Substitutions in a helical minibinder against a Nostoc HAMP domain-containing protein

The site on this Nostoc HAMP domain-containing protein is a long, largely nonpolar helical surface, interrupted by serine, threonine and glutamine and bordered by a few charges. A binder has to cover the hydrocarbon with side chains of matching shape while leaving the polar groups a partner or access to water. All structures here are computed, and every change in binding reflects how a structure prediction model scores the variant's interface, with nothing measured.

Target sequence: MSLSIAIATLLAIYTSQAIARPIQAVTHVAQQVTEESNFDLQAPVTTNDEVGILVTSLNRLILEVQQLITVQNDANEQLEVYSQVLEEKVRERTRELNEKNLSLKMALEELRCTQPQVGETEENSDKT

Starting design, a 77-residue minibinder: DDDDEDAELIAETLKALEELEKQLEKILKRIKNLASSAGTRGGRTRTMKPENRFEEVIKMAKRIKRKYILKVLVVLA

A model of the two together, with the target as the first chain:
């Protein structure tokens, strides 16, 4: 076998392994990030060439996206808390309005039947 | 038989590079969806820096793939 063929074969093998293994590891992490929406994952930086720069840049961007998701989740949680507080206030005001409406009905019924100085009304009369 | 093994290594490397590009594009699509939702709700467009920087990473992956193809062609010549 000639020396030129052996050199070409060794270069092909070396180049393929130097790129394929780090790329497969990064691709696996990227797939997990995409499928699980898990931006806490980081790919290993195992080389100091262009692949290493790619992985480092990817890892930084994944972290930035995780920070954006955290801010969005915090805002959503604050909206949920505010919505619960608002619902409680509405419930309280509704109860107060109902109590005032009942009191107004009682006062109007009392005026319809009696004078304030005359004394008590017969509101409890059994009508069966 | 050595040539057959070399061809399989080259094919595996190209498949890995293509799969990486595919996954990066999926992540970019999700980031664009997040940015679109935030922009619509805020009434203003937030910074698009993560999207632009992610597009640069995808270009990096494509450059690595092209350089690998060129190296393989030189070795085979």

The binder lays two helices along the site. Each candidate is made from the current lead, initially the starting design, and compared with it. Target residues are marked as such, and all others belong to the binder.

(1) The candidate combines L17I, K26N and I64A. In helix 1, L17 lies against target I19 and I23, and K26 against target T34; in helix 2, I64 covers target E50, V51 and L54. The modelled interface deteriorates sharply, and the starting design is retained. No reliable complex is predicted, so new contacts cannot be read. Alanine gives up most of a buried side chain and isoleucine branches closer to the backbone than leucine, but the three effects cannot be separated.

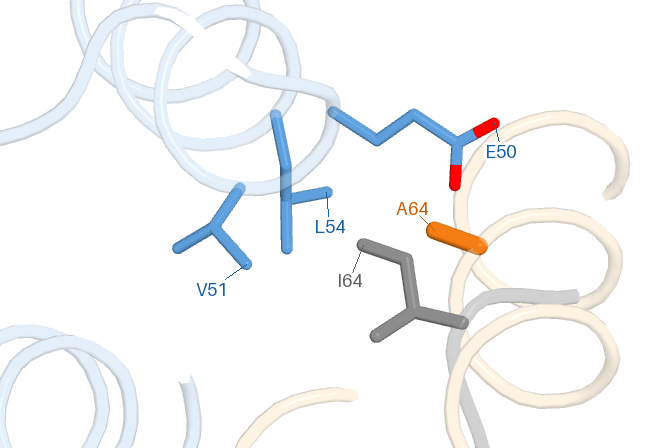
I64A near target E50, V51 and L54, with the variant overlaid on the earlier pose; close-ups show the old side chain in gray, the new one in orange and target residues in blue. Here and below, any dashes link polar atoms that lie close in one sampled model; the description keeps to bonds found in a majority of the models.

(2) L17A, E19L and R30H all fall in helix 1. L17 contacts target I19 and I23, E19 rests on target T27, and R30 hydrogen-bonds to target S37 and the backbone of target T34. The candidate is inferior by the score and is set aside. Its placement is uncertain. Alanine may leave the two isoleucines uncovered, and histidine may be too short for the bonds that arginine makes.

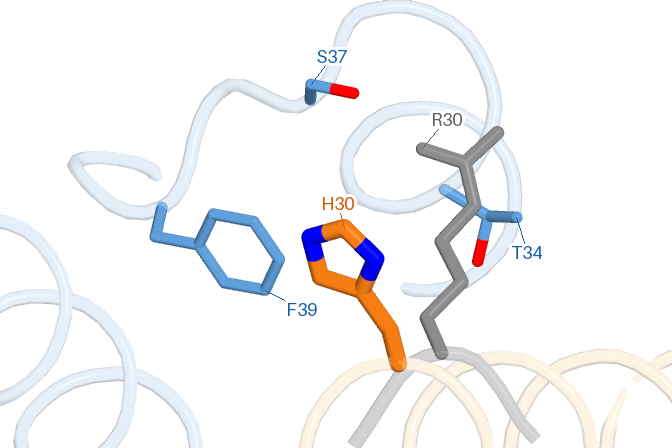
R30H beside target T34, S37 and F39.

(3) A16K is paired with Y68G and K71A in helix 2. A16 only grazes target I23, Q24 and T27, as K71 does target T15, whereas Y68 lies across target T15, S16 and I19 and hydrogen-bonds to that serine. The modelled interaction gets much weaker, leaving the lead unchanged. The model finds no dependable arrangement of the chains. Y68G is a plausible cause, since glycine removes both ring and hydroxyl and tends to destabilize helices, although it is not tested alone.

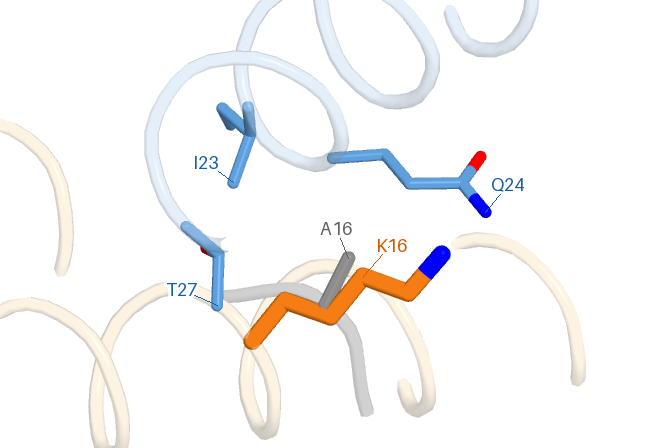
A16K beside target I23, Q24 and T27.

(4) The single substitution I64R replaces the isoleucine that sits on target E50, V51 and L54. The modelled interface deteriorates, and I64 stays. Again the complex is not confidently placed. Arginine could in principle pair with the glutamate, but bringing a charge against the valine and leucine probably costs more than such a pair returns.

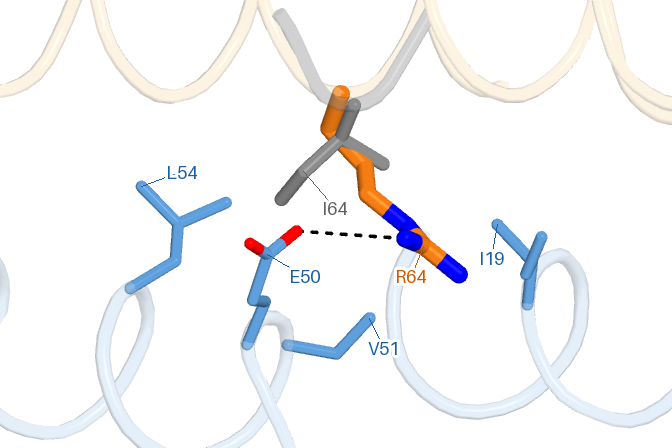
I64R among target I19, E50, V51 and L54.

(5) Three helix 1 leucines change through L9A, L20R and L24I. L9 is at the fringe of target I13 and S16, L20 covers target I23 and T27, and L24 meets target L58. By the score this candidate is far inferior, and it is dropped. Without a trustworthy pose the reason is conjectural, but L20R would put a charge in the middle of a nonpolar contact.

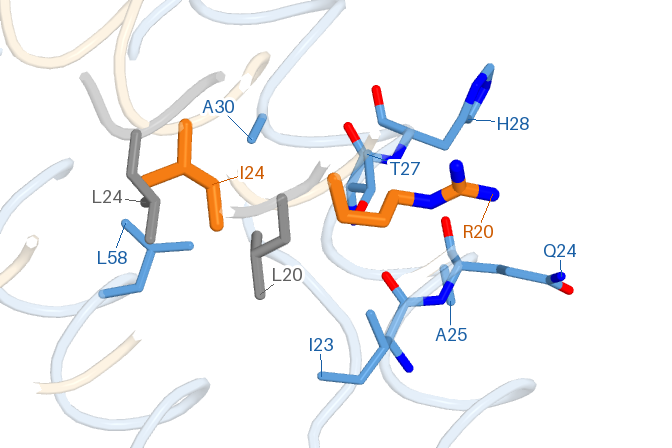
L20R and L24I, overlaid on the earlier pose, near target I23, T27, A30 and L58.

(6) I27L exchanges one isomer for another at a helix 1 position that touches target A30. The modelled interaction gets stronger, and the candidate becomes the current lead. L27 reaches target T34 and the loop residue F39, and L34 also gains contact with that phenylalanine, while a few contacts elsewhere lapse. Leucine branches one carbon farther from the backbone, which apparently carries its methyl groups to the aromatic ring without adding volume.

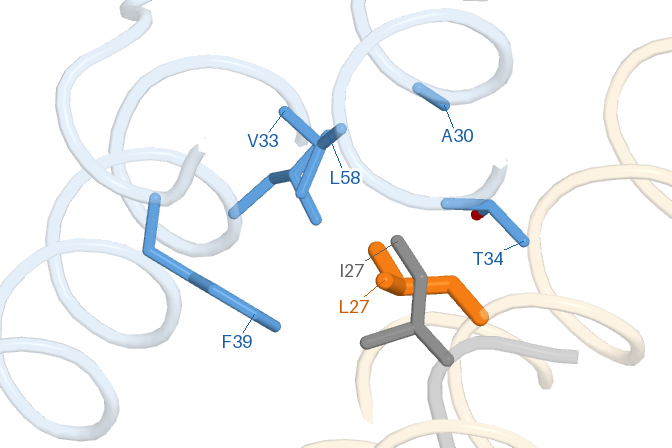
I27L among target A30, V33, T34, F39 and L58.

(7) L20F, R30K and P50Y are introduced together. In the current lead, L20 contacts target I23, T27 and L54, R30 bonds to target S37 and the T34 backbone, and P50 in helix 2 touches target L68. The modelled interface improves, so all three are carried forward. F20 adds target V26 and L58, K30 preserves both hydrogen bonds, and Y50 extends to target V65. Q23 also gains hydrogen bonds to target T34 and the backbone of target A30. Broader nonpolar coverage by the two rings is a likely explanation, though the gain belongs to the set.

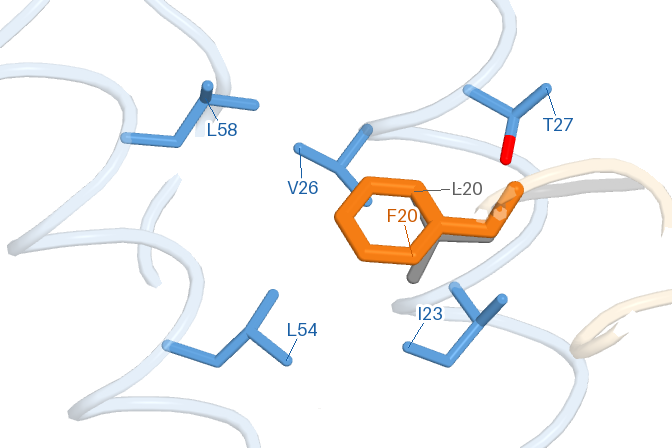
L20F among target I23, V26, T27, L54 and L58.

(8) L9M accompanies the reversion L27I. L9 rests on target I13, and L27 on target T34 and F39. This candidate is inferior by the score, and both leucines remain. M9 hardly reaches its partner, I27 retreats to target A30, and Q23 loses its two hydrogen bonds. The result agrees with candidate 6 in favoring leucine at 27, although methionine may contribute.

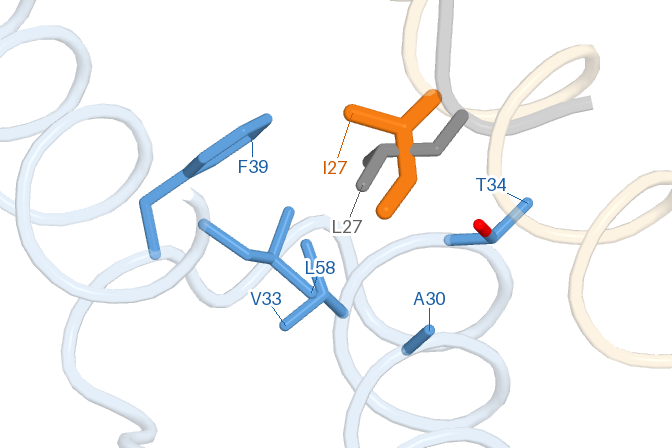
L27I among target A30, V33, T34, F39 and L58.

(9) D6V, near the start of helix 1, replaces an aspartate that hydrogen-bonds to target T9. The score is essentially unchanged, and D6 is kept. Valine makes a nonpolar contact with the same threonine. That residue offers both a hydroxyl and a methyl group, so at this edge of the site one kind of contact may simply stand in for the other.

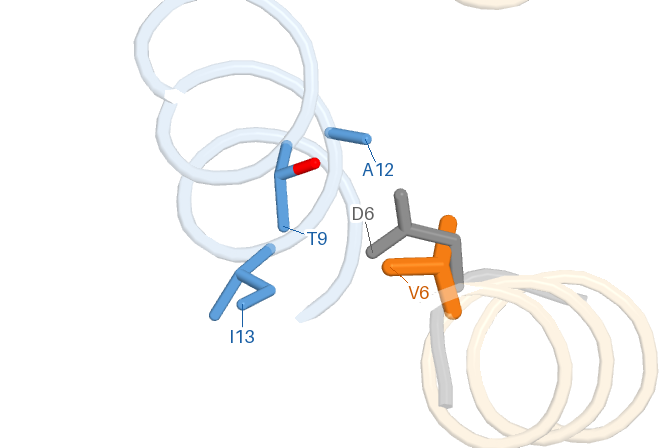
D6V beside target T9, A12 and I13.

(10) A61I enlarges a helix 2 residue that just brushes target L54. The modelled interaction is about as strong as before, and the lead stands. I61 now presses on that leucine and K49 forms a salt bridge with target E64, but helix 1 loses contacts with target T9, A20 and Q24. The gains and losses may offset each other, and target L54 already has several partners.

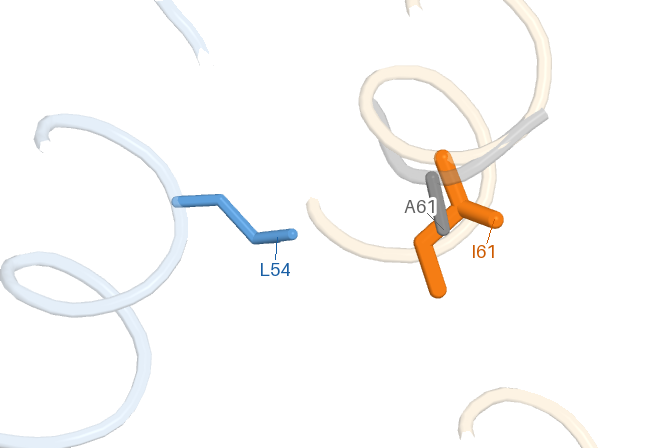
A61I beside target L54.

(11) L27Y puts a phenol ring in place of the leucine lying against target T34 and F39. A large deterioration of the modelled interface follows, and L27 is retained. Tyrosine contacts target V33, F39, L58 and I62 and hydrogen-bonds to the backbone of the last. However, L24 loses target L58 and I31 loses target F39. The ring seems to gain its contacts by displacing its neighbors, suggesting that this space has a size limit.

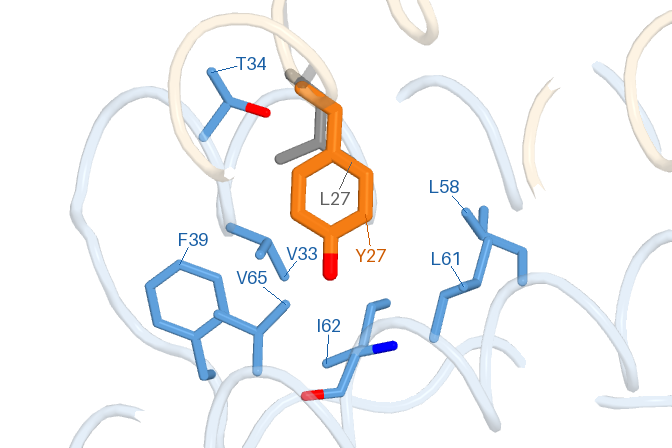
L27Y among target V33, T34, F39, L58, L61, I62 and V65.

(12) The candidate carries E12Y, E19F and Q23S. The glutamates only skim target Q24 and T27, respectively, while Q23 contacts target T27, A30 and Q31 and bonds to target T34 and the A30 backbone. The modelled interaction gets far weaker, and none is adopted. Y12 settles on target Q24, but F19 finds little to touch. S23 loses target T27 and the bond to target A30, bonding to target T34 through its own backbone. Contacts shift along helix 1, so the short serine, the new rings or both may disturb its seating.

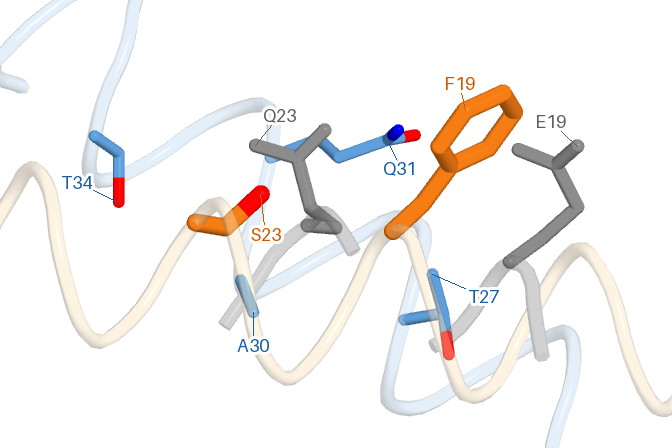
Q23S and E19F beside target T27, A30, Q31 and T34.

(13) F20T changes the residue that spans target I23, V26, T27, L54 and L58. The variant is inferior by the score, so phenylalanine stays. Threonine still touches target V26 and makes hydrogen bonds to target T27 and the I23 backbone, yet it reaches neither leucine. These polar contacts apparently cannot replace a large nonpolar group bridging two target helices.

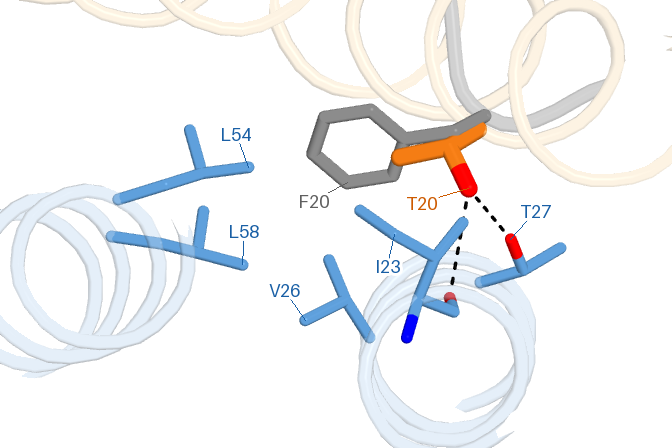
F20T among target I23, V26, T27, L54 and L58.

(14) Y50W and R53Q alter helix 2, where Y50 covers target V65 and L68, and R53 lies on target L61 while forming a salt bridge with target E64. The score shows no real difference, and the current lead is kept. Tryptophan covers the same pair, and glutamine retains the leucine contact without the salt bridge. Unless the two effects cancel, neither the extra ring area nor the charge pair matters much.

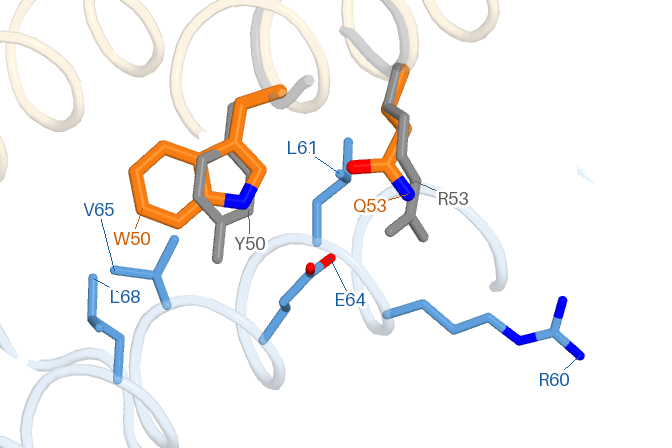
Y50W and R53Q beside target R60, L61, E64, V65 and L68.

(15) K67F replaces the helix 2 lysine that forms a salt bridge with target E50. The modelled interface holds about level, and the substitution is not taken up. The ring scarcely meets the glutamate, while I64 gains target I19 and Y68 packs against target S16. Water competes well for exposed charges, which may explain why losing this pair costs so little.

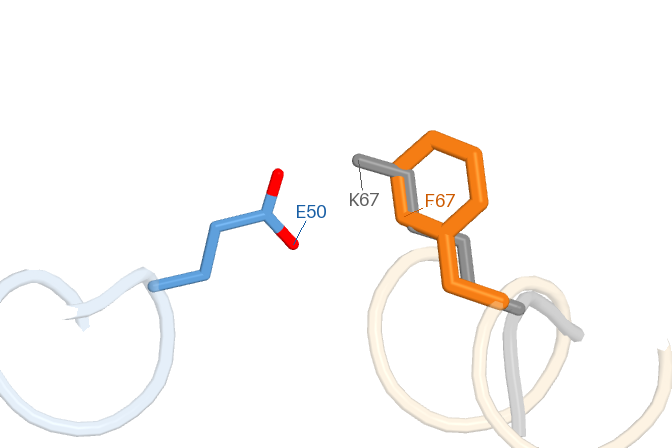
K67F beside target E50.

(16) L9A and L17F change two helix 1 leucines, the first touching target I13 and the second target I19 and I23. The candidate is superior by the score and takes over as the current lead. Both new residues keep the same partners. Nearby, E12 gains a hydrogen bond to target Q24, T13 gains one to the backbone of target S16, and A16 closes on target I23, although a few other contacts are lost. Less bulk at 9 and a broader face at 17 may seat the helix more snugly, but neither substitution is isolated.

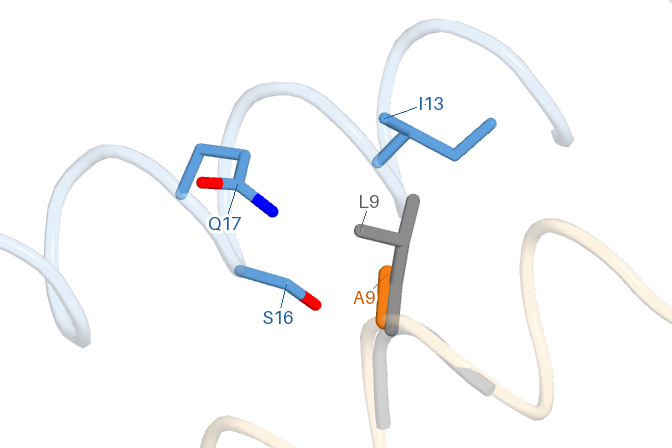
L9A beside target I13, S16 and Q17.

(17) L14I, A16K and R53E come together. L14 has no consistent target contact, A16 lies on target I23 and Q24, and R53 touches target L61 and pairs with target E64, close to the like-charged target R60. The modelled interaction neither strengthens nor weakens appreciably, so the lead is unchanged. I14 remains out of contact, and K16 touches target A20 and bonds to target Q24 as E12 loses that bond. E53 keeps the leucine contact but now sits near the like charge of target E64. With opposite charges on either side, position 53 may have little preference for one sign.

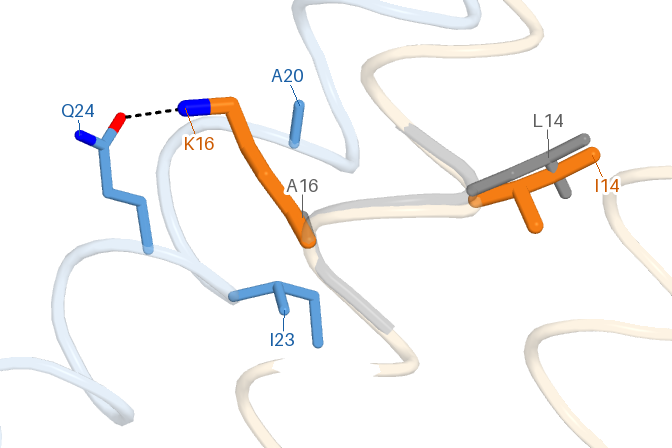
A16K and L14I, shown with target A20, I23 and Q24.

(18) T13A is combined with A16K. T13 contacts target I19 and A20 and bonds to the backbone of target S16, while A16 rests on target I23 and Q24. The modelled interface deteriorates, and both original residues are kept. A13 touches only target S16, K16 touches only target Q24, and the E12 hydrogen bond disappears. Because A16K is tolerated in candidate 17, losing threonine's hydroxyl and methyl groups is the likelier cause, though the accompanying substitutions differ.

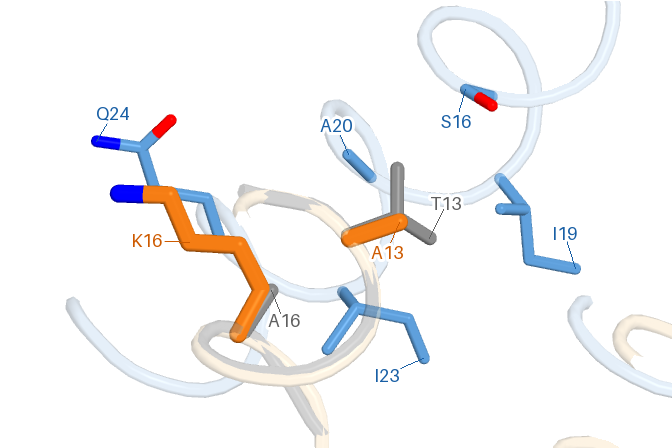
A16K and T13A beside target S16, I19, A20, I23 and Q24.

The best design is candidate 16, which carries L9A, L17F, L20F, I27L, R30K and P50Y. It is far superior to the starting design by the score, and its interface is predicted with confidence.

Final sequence: DDDDEDAEAIAETLKAFEEFEKQLEKLLKKIKNLASSAGTRGGRTRTMKYENRFEEVIKMAKRIKRKYILKVLVVLA

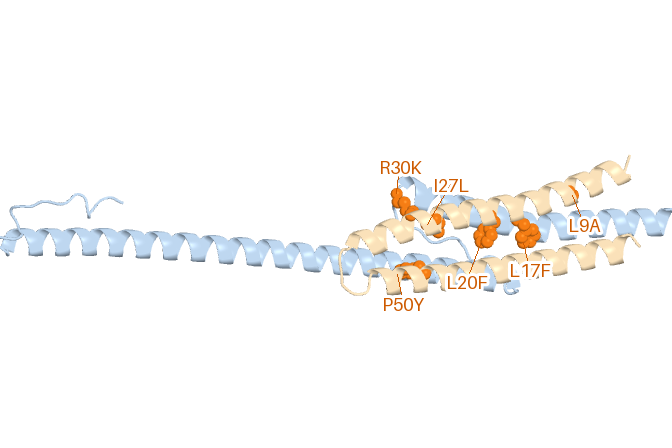
The whole final complex, with the target in pale blue, the binder in pale orange and side chains that differ from the start as orange spheres.

The predictions favor a nonpolar core with carefully sized side chains. Single substitutions support a large hydrophobic residue such as phenylalanine at 20, between target I23, V26 and L54; leucine at 27, against target T34 and F39; and isoleucine over arginine at 64, on target V51 and L54. Combined substitutions give less direct support to F17 over target I19 and I23, a small residue at 9, an aromatic ring at 50 near target V65, and Y68 across target T15, S16 and I19.

Around that core, the favored models have polar side chains that reach specific partners: T13 to the backbone of target S16, Q23 to target T34, and a long donor such as lysine at 30 to target T34 and S37. Positions 6, 53, 61 and 67 appear tolerant, and the salt bridges to target E50 and E64 seem to add little. The predictions disfavor charge within the nonpolar patches, a small polar residue at 20, and either isoleucine or a bulky tyrosine at 27, even where the replacement brings new hydrogen bonds.